A phenylalanine, set in a loop beside a methionine and a tryptophan, marks the site considered here on Fas apoptotic inhibitory molecule 1. The binder is an antibody Fv with a heavy and a light chain.

Target sequence: MSGDLVGVWEVALSDGVHRIEFEHGTTTGKRVIYIDGKEIVRRDWMFKLVGKETFNVGSVDTKATINIDAVSGFAYKYTLEINGKSLKTYM

Starting design: VH: QVQLQESGPGLVKPSETLSVTCTVSGGSIEWYEIYIGWIRQPPGKGLEWIGSIFAARSAFYNPSLKSRVTISVDTSKNQFSLKLSSVTAADTAVYYCARYEVPDEDEDGYDDDAYLLHWGQGTLVTVSS VL: DIQMTQSPSTLSASVGDSVTITCRASQSISNALAWYQQKPGKAPKLLIYKASSLQSGVPSRFSGSGSGTEFTLTISSLQPDDFATYYCQQQRGGLATFGQGTKLEIK

Modelled complex:
Amino acid sequence: MSGDLVGVWEVALSDGVHRIEFEHGTTTGKRVIYIDGKEIVRRDWMFKLVGKETFNVGSVDTKATINIDAVSGFAYKYTLEINGKSLKTYM
Amino acid sequence: QVQLQESGPGLVKPSETLSVTCTVSGGSIEWYEIYIGWIRQPPGKGLEWIGSIFAARSAFYNPSLKSRVTISVDTSKNQFSLKLSSVTAADTAVYYCARYEVPDEDEDGYDDDAYLLHWGQGTLVTVSS
Amino acid sequence: DIQMTQSPSTLSASVGDSVTITCRASQSISNALAWYQQKPGKAPKLLIYKASSLQSGVPSRFSGSGSGTEFTLTISSLQPDDFATYYCQQQRGGLATFGQGTKLEIK
């Protein structure tokens, strides 16, 4: 069980509901993305602790972006956008 | 322009703790963009990396110094501190702070590089009775 | 620990010469290698990053090459301003290591 899991979204697309999970390690900059339990992105080291990851989801390769933004108090915020739009209502 | 300046004690007695402060000025720096390294150079000798802080959270230390060194940050003052305990004459050196440059990510989100671009002038600390 | 072995320790050359400085890593560092120039009484200055990328404002007579464990800095057509000490430095992840330096002397 990873303690780095920082985001979980369920996204309804034309081919069904997909579960997206995001891990972020704030010491190493690790980034891992799972779609429906399958790892699709892994970066074990990143010097930058903010930024974005863009990837495809579903049978028609819908574009998704996870944004990593800094907030006050030495913390991070994680948001998912689908086709450029935030989909908080689909979580 | 980003500028770094070290401030140190000049002279420290053996067995005491050496302390150097680095102040970063000349720009707006968010805590998650602060990438600072500490390097020293004994007179007439080469450069030795002491440790680094990436994004003002976690420090990484030279294994040969790790038991005696602490690096800390005060982001409200853009100040970074180096403390080295139990010093001997071998710790006499010019102490530098330097800021890493980390290239922007491309659209695929990958970058695995950082390099020391902005250096302070250095401050000599002498360990002597 | 990744150790960096730099050679030669001292190099004598004339204005107009071309010289090569070598740095060897004890294990692969991919291209995570930088080169610095230092003149007496001054802080080091970055020349090359990512093994071969030239830092802005550095003359094109400086070039870097290599990947994995073996790296070189080449200075073509030496100018008087190039007589200095040169260091390589690895930064693979959170830990860093400098080479021991190469002093480039005139004559």

All structures and binding effects come from computer modelling, not from measurement. Numbering runs sequentially along each chain rather than by an antibody scheme. Residues marked heavy or light are the binder's, and the rest are the target's. Each candidate makes swaps in the template, the best design so far.

## Candidate 1

Heavy Phe60 rests against target Thr27 and Trp45, light Gly94 grazes Trp45, and heavy Ile34 has no lasting target contact. What follows from heavy Ile34Pro, heavy Phe60Pro and light Gly94Pro?

Result: The candidate is predicted to bind more tightly and becomes the template. Light Pro94 packs against Trp45, heavy Pro60 only brushes it, and heavy Pro34 makes no steady contact. A new nonpolar ring against the tryptophan, or a stiffer backbone, may help, but no single proline can be credited.

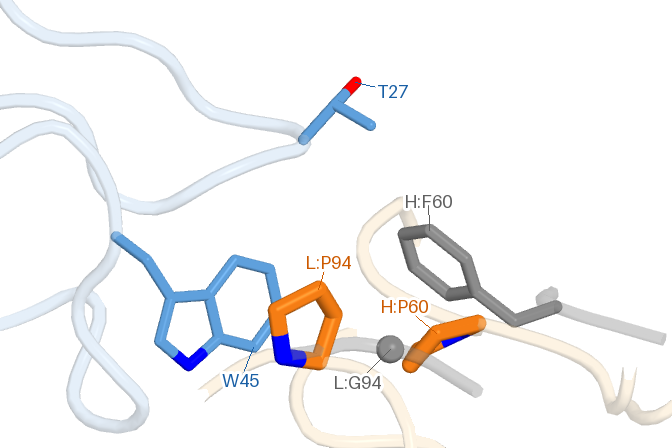
Heavy Phe60Pro and light Gly94Pro near Thr27 and Trp45, with old side chains gray, new ones orange and target residues blue. Only one of the repeated predictions is pictured each time, with dashes for its possible hydrogen bonds; the description keeps to bonds found in a majority of the models.

## Candidate 2

Heavy Ser58 touches Thr27 and hydrogen-bonds to its backbone, heavy Asp104 forms a salt bridge with Lys48, and light Pro94 meets Trp45. How do heavy Ser58Thr, heavy Asp104Thr and light Pro94Phe fare?

Result: This design is predicted to bind far more weakly. It cannot be placed reliably on the target, so its contacts are unknown. The lost charge and crowding near Trp45 are possible causes.

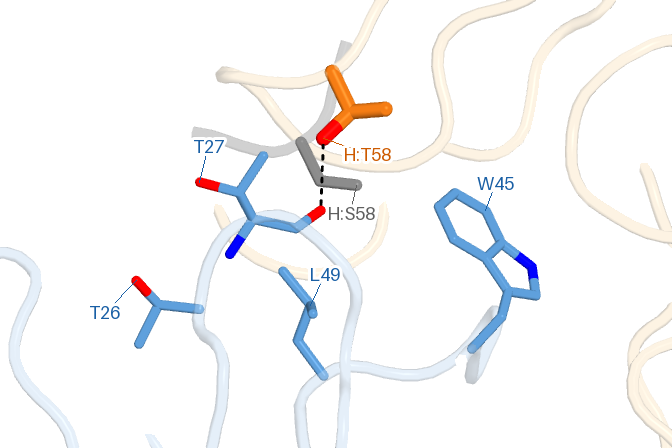
Heavy Ser58Thr with target Thr26, Thr27, Trp45 and Leu49.

## Candidate 3

Heavy Pro60 skims Trp45, while heavy Tyr110 lies against Arg43. What do heavy Pro60Leu and heavy Tyr110Asp do?

Result: Predicted binding weakens. Heavy Leu60 packs against Trp45, heavy Asp110 hardly reaches Arg43, and heavy Asp112 gains contact with Met46 and a hydrogen bond to the Phe47 backbone. However, heavy Ala55 loses Leu49 and heavy Ser58 loses Thr27, which may outweigh the gains.

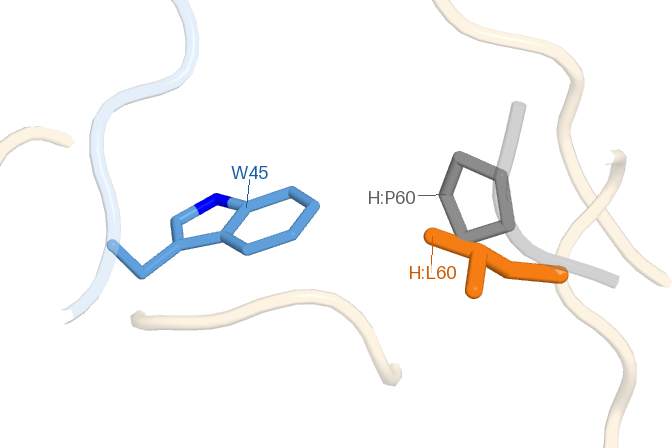
Heavy Pro60Leu beside target Trp45.

## Candidate 4

In the template, heavy Arg57 only grazes Thr26 and Thr27, as heavy Asp111 does Met46. Which way do heavy Arg57Ile and heavy Asp111Ser move the prediction?

Result: The pair yields a design predicted to bind more weakly. Heavy Ile57 settles against Thr27, and heavy Tyr32 and heavy Tyr110 add packing, but heavy Ser111 has no steady partner and heavy Glu105 loses a hydrogen bond to the Lys52 backbone. The added packing perhaps fails to repay those losses.

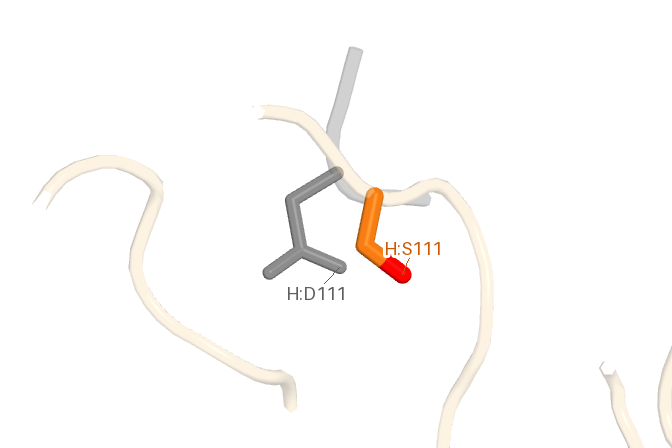
Heavy Asp111Ser, with no target residue near enough to draw.

## Candidate 5

The backbone of heavy Gly109 hydrogen-bonds to Arg43, and heavy Asp112 lightly touches Trp45, Met46 and Phe47. What happens with heavy Gly109His and heavy Asp112Arg?

Result: Weaker binding is predicted. Heavy His109 loses Arg43, heavy Arg112 merely brushes Phe47, and the bond from heavy Glu105 to Lys52 disappears. Glycine may permit a backbone shape that histidine disfavors, and a positive charge may sit poorly near Arg43 and Lys48.

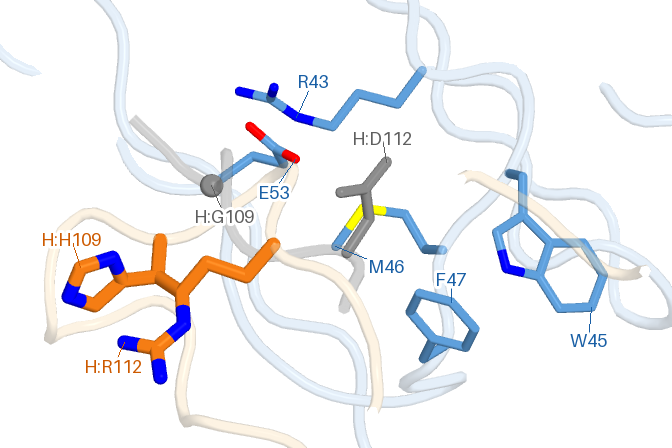
Heavy Gly109His and heavy Asp112Arg with target Arg43, Trp45, Met46 and Phe47.

## Candidate 6

Heavy Glu105 forms a salt bridge with Arg31 and bonds to the Lys52 backbone, while heavy Arg57 skims Thr26 and Thr27. What is the effect of heavy Arg57Gln and heavy Glu105Gln?

Result: Predicted binding is essentially unchanged, and the template stays. Heavy Gln57 keeps the same faint contacts, and heavy Gln105 lies against Lys48 instead of its former partners. The salt bridge therefore seems dispensable, or its loss is offset.

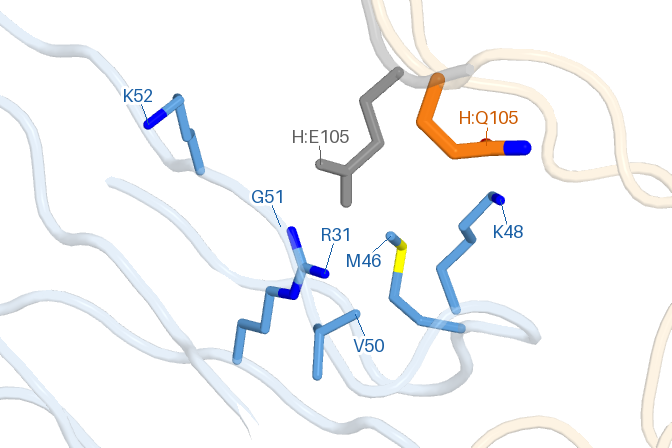
Heavy Glu105Gln among target Arg31, Lys48 and Lys52.

## Candidate 7

Heavy Arg57 sits at the fringe of Thr26 and Thr27, and the ring of heavy Tyr110 leans on Arg43. How does the design respond to heavy Arg57Asp and heavy Tyr110Gly?

Result: It is predicted to bind more tightly, and both swaps enter the template. Heavy Asp57 packs against Thr26, while heavy Gly110 grazes Arg43 and Met46. Heavy Glu105 loses its Lys52 bond, but heavy Asp112 now contacts Met46 and hydrogen-bonds to the backbones of Phe47 and Lys48. Removing the ring may let the loop seat this aspartate better, though neither swap is tested alone.

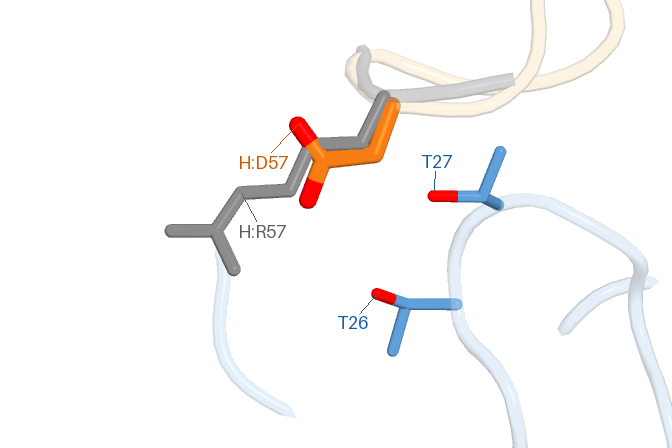
Heavy Arg57Asp next to target Thr26 and Thr27.

## Candidate 8

Heavy Tyr32 covers Val50 and Ala70, and heavy Ala55 meets Leu49. What comes of heavy Tyr32His with heavy Ala55Ile?

Result: The candidate is predicted to bind more weakly. Both new residues keep those partners, but heavy Trp31 loses Ala70 and Ala75, and heavy Ser58 loses its bond to Thr27. The altered side-chain sizes may displace these neighbors.

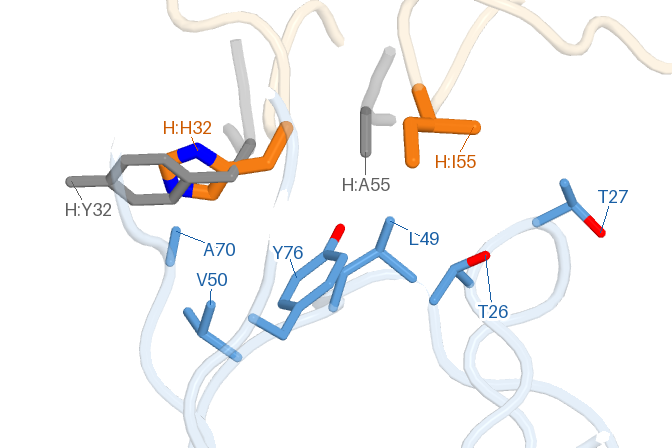
Heavy Tyr32His and heavy Ala55Ile with target Thr27, Leu49, Val50 and Ala70.

## Candidate 9

Heavy Asp112 packs against Met46 and Phe47 and holds the Phe47 and Lys48 backbones, while heavy Tyr32 touches Val50 and Ala70. Where do heavy Tyr32Asp and heavy Asp112Glu lead?

Result: They lead to weaker predicted binding. Heavy Glu112 preserves the aspartate's contacts and heavy Val102 gains a hydrogen bond to Lys48, but heavy Asp32 retains only Ala70 and heavy Trp31 loses Ala75. A short, charged side chain probably suits this nonpolar patch poorly.

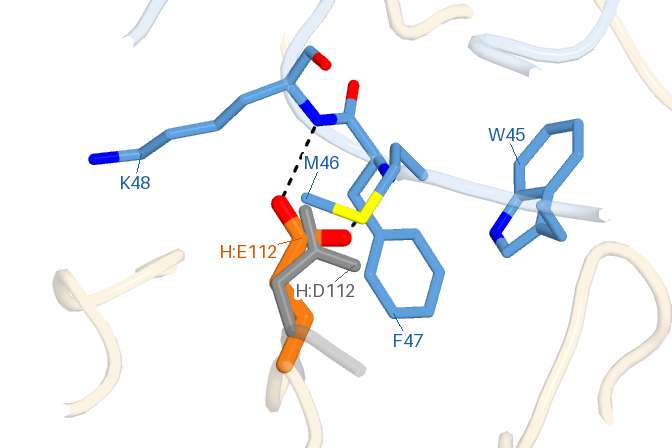
Heavy Asp112Glu alongside target Trp45, Met46, Phe47 and Lys48.

## Candidate 10

Heavy Phe54 lies against Trp45 and Phe47, and heavy Asp112 bonds to the backbone of the same target loop. What do heavy Phe54Tyr and heavy Asp112Tyr bring?

Result: With both tyrosines, the Fv is predicted to bind more weakly. Heavy Tyr54 keeps both aromatic partners, but heavy Tyr112 only skims Phe47. Losing the aspartate's hydrogen bonds is a plausible cause, despite new ones from heavy Tyr35 to Phe47 and from heavy Asp57 to Thr27.

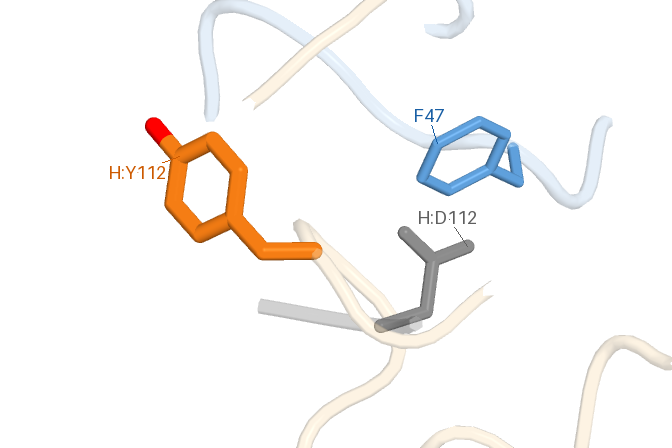
Heavy Asp112Tyr near target Phe47, with the old binder superimposed on the new pose.

## Candidate 11

Heavy Tyr32 contacts Val50 and Ala70, and heavy Phe54 packs against Trp45 and Phe47, which light Gly93 grazes. How do heavy Tyr32Leu, heavy Phe54Tyr and light Gly93Ala perform?

Result: Far weaker binding is predicted, and no trustworthy arrangement of the complex emerges. Contacts therefore cannot explain the drop.

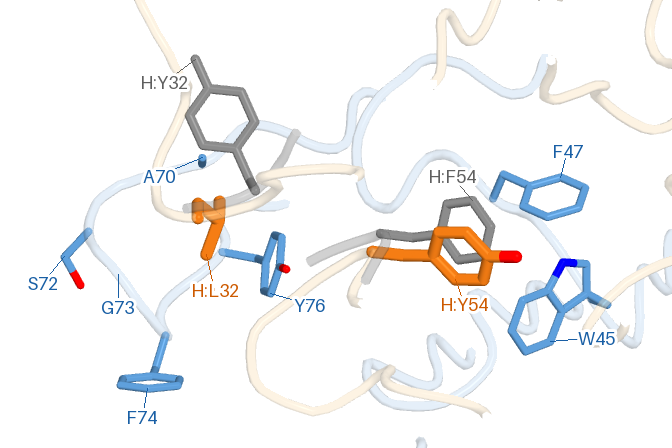
Heavy Tyr32Leu and heavy Phe54Tyr with target Trp45, Phe47, Ala70 and Tyr76.

## Candidate 12

Heavy Glu33 makes a salt bridge with Lys48, and heavy Asp57 rests on Thr26. What changes with heavy Glu33Trp and heavy Asp57Arg?

Result: This version is predicted to bind more weakly. Heavy Trp33 touches Lys48 without pairing its charge, and heavy Arg57 has no stable contact. Gains elsewhere include a salt bridge from heavy Asp111 to Arg43, but heavy Trp31, heavy Ser58 and heavy Val102 each lose an interaction. The missing Lys48 pairing and this rearrangement may both contribute.

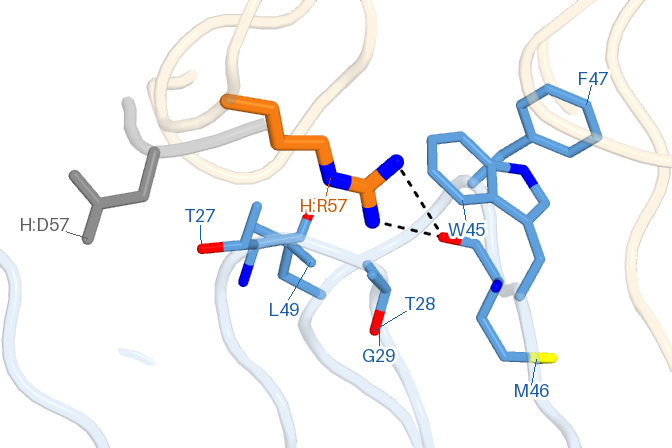
Heavy Asp57Arg with target Thr27, Trp45, Phe47 and Leu49.

## Candidate 13

Heavy Asp112 engages Met46, Phe47 and Lys48, while light Pro94 sits on Trp45. What is expected from heavy Asp112Thr and light Pro94Gln?

Result: The prediction is for weaker binding. Light Gln94 still meets Trp45, but heavy Thr112 keeps only Met46. Threonine's lone hydroxyl apparently cannot replace a carboxylate in bonding to the target backbone.

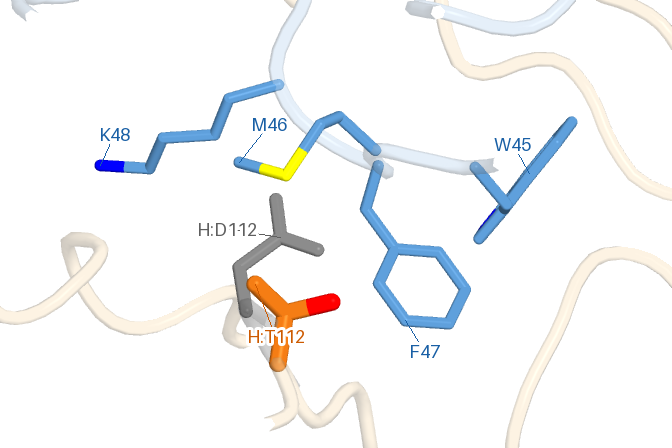
Heavy Asp112Thr beside target Trp45, Met46, Phe47 and Lys48.

## Candidate 14

In the current template, heavy Pro60 packs against Trp45, and heavy Asp111 brushes Arg43 and Met46. How do heavy Pro60His and heavy Asp111Gln compare?

Result: The candidate is predicted to bind more tightly and takes over as template. Heavy His60 keeps the Trp45 contact, and heavy Gln111 hydrogen-bonds to that residue's backbone. Heavy Tyr32 gains Tyr76 and heavy Glu33 gains packing and a hydrogen bond with Leu49, although heavy Ser58 loses its Thr27 bond. Glutamine's longer reach and amide group may help, but the two swaps cannot be separated.

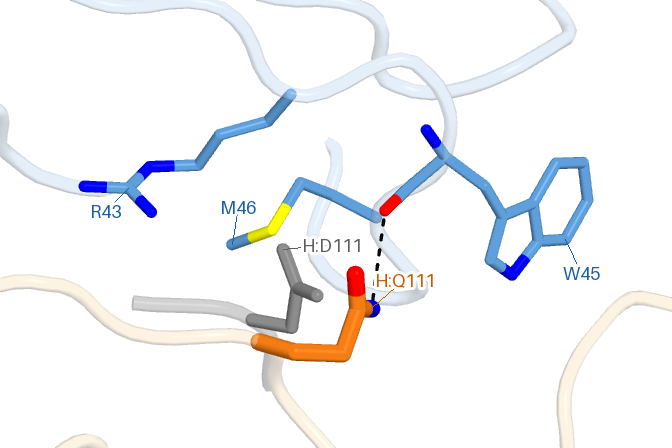
Heavy Asp111Gln with target Arg43, Trp45 and Met46.

## Candidate 15

Heavy Tyr32 spans Val50, Ala70 and Tyr76, heavy Phe54 meets Trp45 and Phe47, and heavy Gly110 grazes Arg43 and Met46. What follows from heavy Tyr32Phe, heavy Phe54Ser and heavy Gly110Leu?

Result: The design is predicted to bind far more weakly. Heavy Phe32 loses Tyr76, heavy Ser54 loses Trp45, and heavy Leu110 scarcely reaches Arg43. Despite some gains elsewhere, heavy Glu33 also lets go of Leu49 and Val50. Removing an aromatic ring beside Trp45 is one likely contributor.

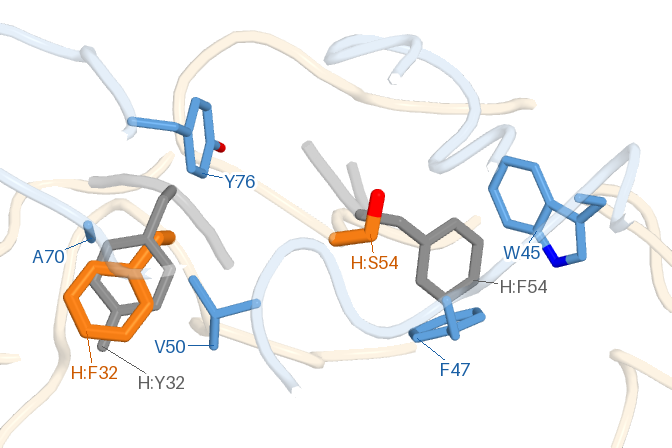
Heavy Tyr32Phe and heavy Phe54Ser with target Trp45, Phe47, Val50, Ala70 and Tyr76.

## What the target wants

Candidate 14 is the best overall and is predicted to bind far more tightly than the start. It carries heavy Ile34Pro, heavy Arg57Asp, heavy Phe60His, heavy Tyr110Gly, heavy Asp111Gln and light Gly94Pro.

Final design: VH: QVQLQESGPGLVKPSETLSVTCTVSGGSIEWYEPYIGWIRQPPGKGLEWIGSIFAADSAHYNPSLKSRVTISVDTSKNQFSLKLSSVTAADTAVYYCARYEVPDEDEDGGQDDAYLLHWGQGTLVTVSS VL: DIQMTQSPSTLSASVGDSVTITCRASQSISNALAWYQQKPGKAPKLLIYKASSLQSGVPSRFSGSGSGTEFTLTISSLQPDDFATYYCQQQRGPLATFGQGTKLEIK

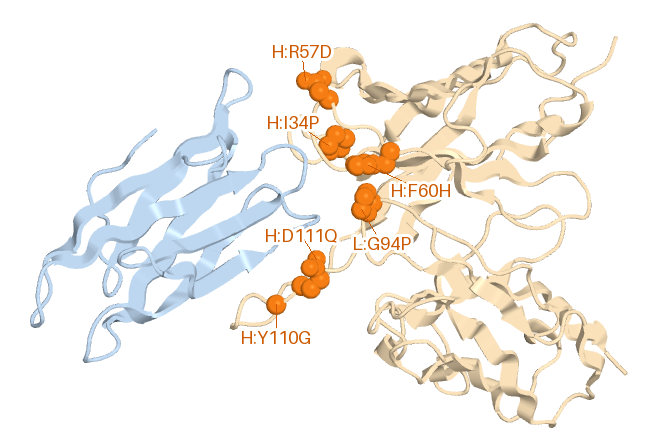
The whole final complex, with the target pale blue, the binder pale orange and side chains that differ from the start as orange spheres.

The predictions favor rings around Trp45 and Phe47, supplied by heavy Tyr35, heavy Phe54, heavy His60 and light Pro94. They also favor aromatic cover from heavy Trp31 and heavy Tyr32 over the patch that includes Val50, Ala70 and Tyr76.

The favored polar contacts mostly address the target's backbone, through acidic side chains at heavy 33 and heavy 112 and an amide at heavy 111. Glycines at heavy 109 and heavy 110 may help the binder's loop fit.

The predictions argue against replacing heavy Tyr32, heavy Phe54, heavy Asp112 or light Pro94, or enlarging those glycines. Every candidate that does so is predicted to bind more weakly, although each also carries other swaps.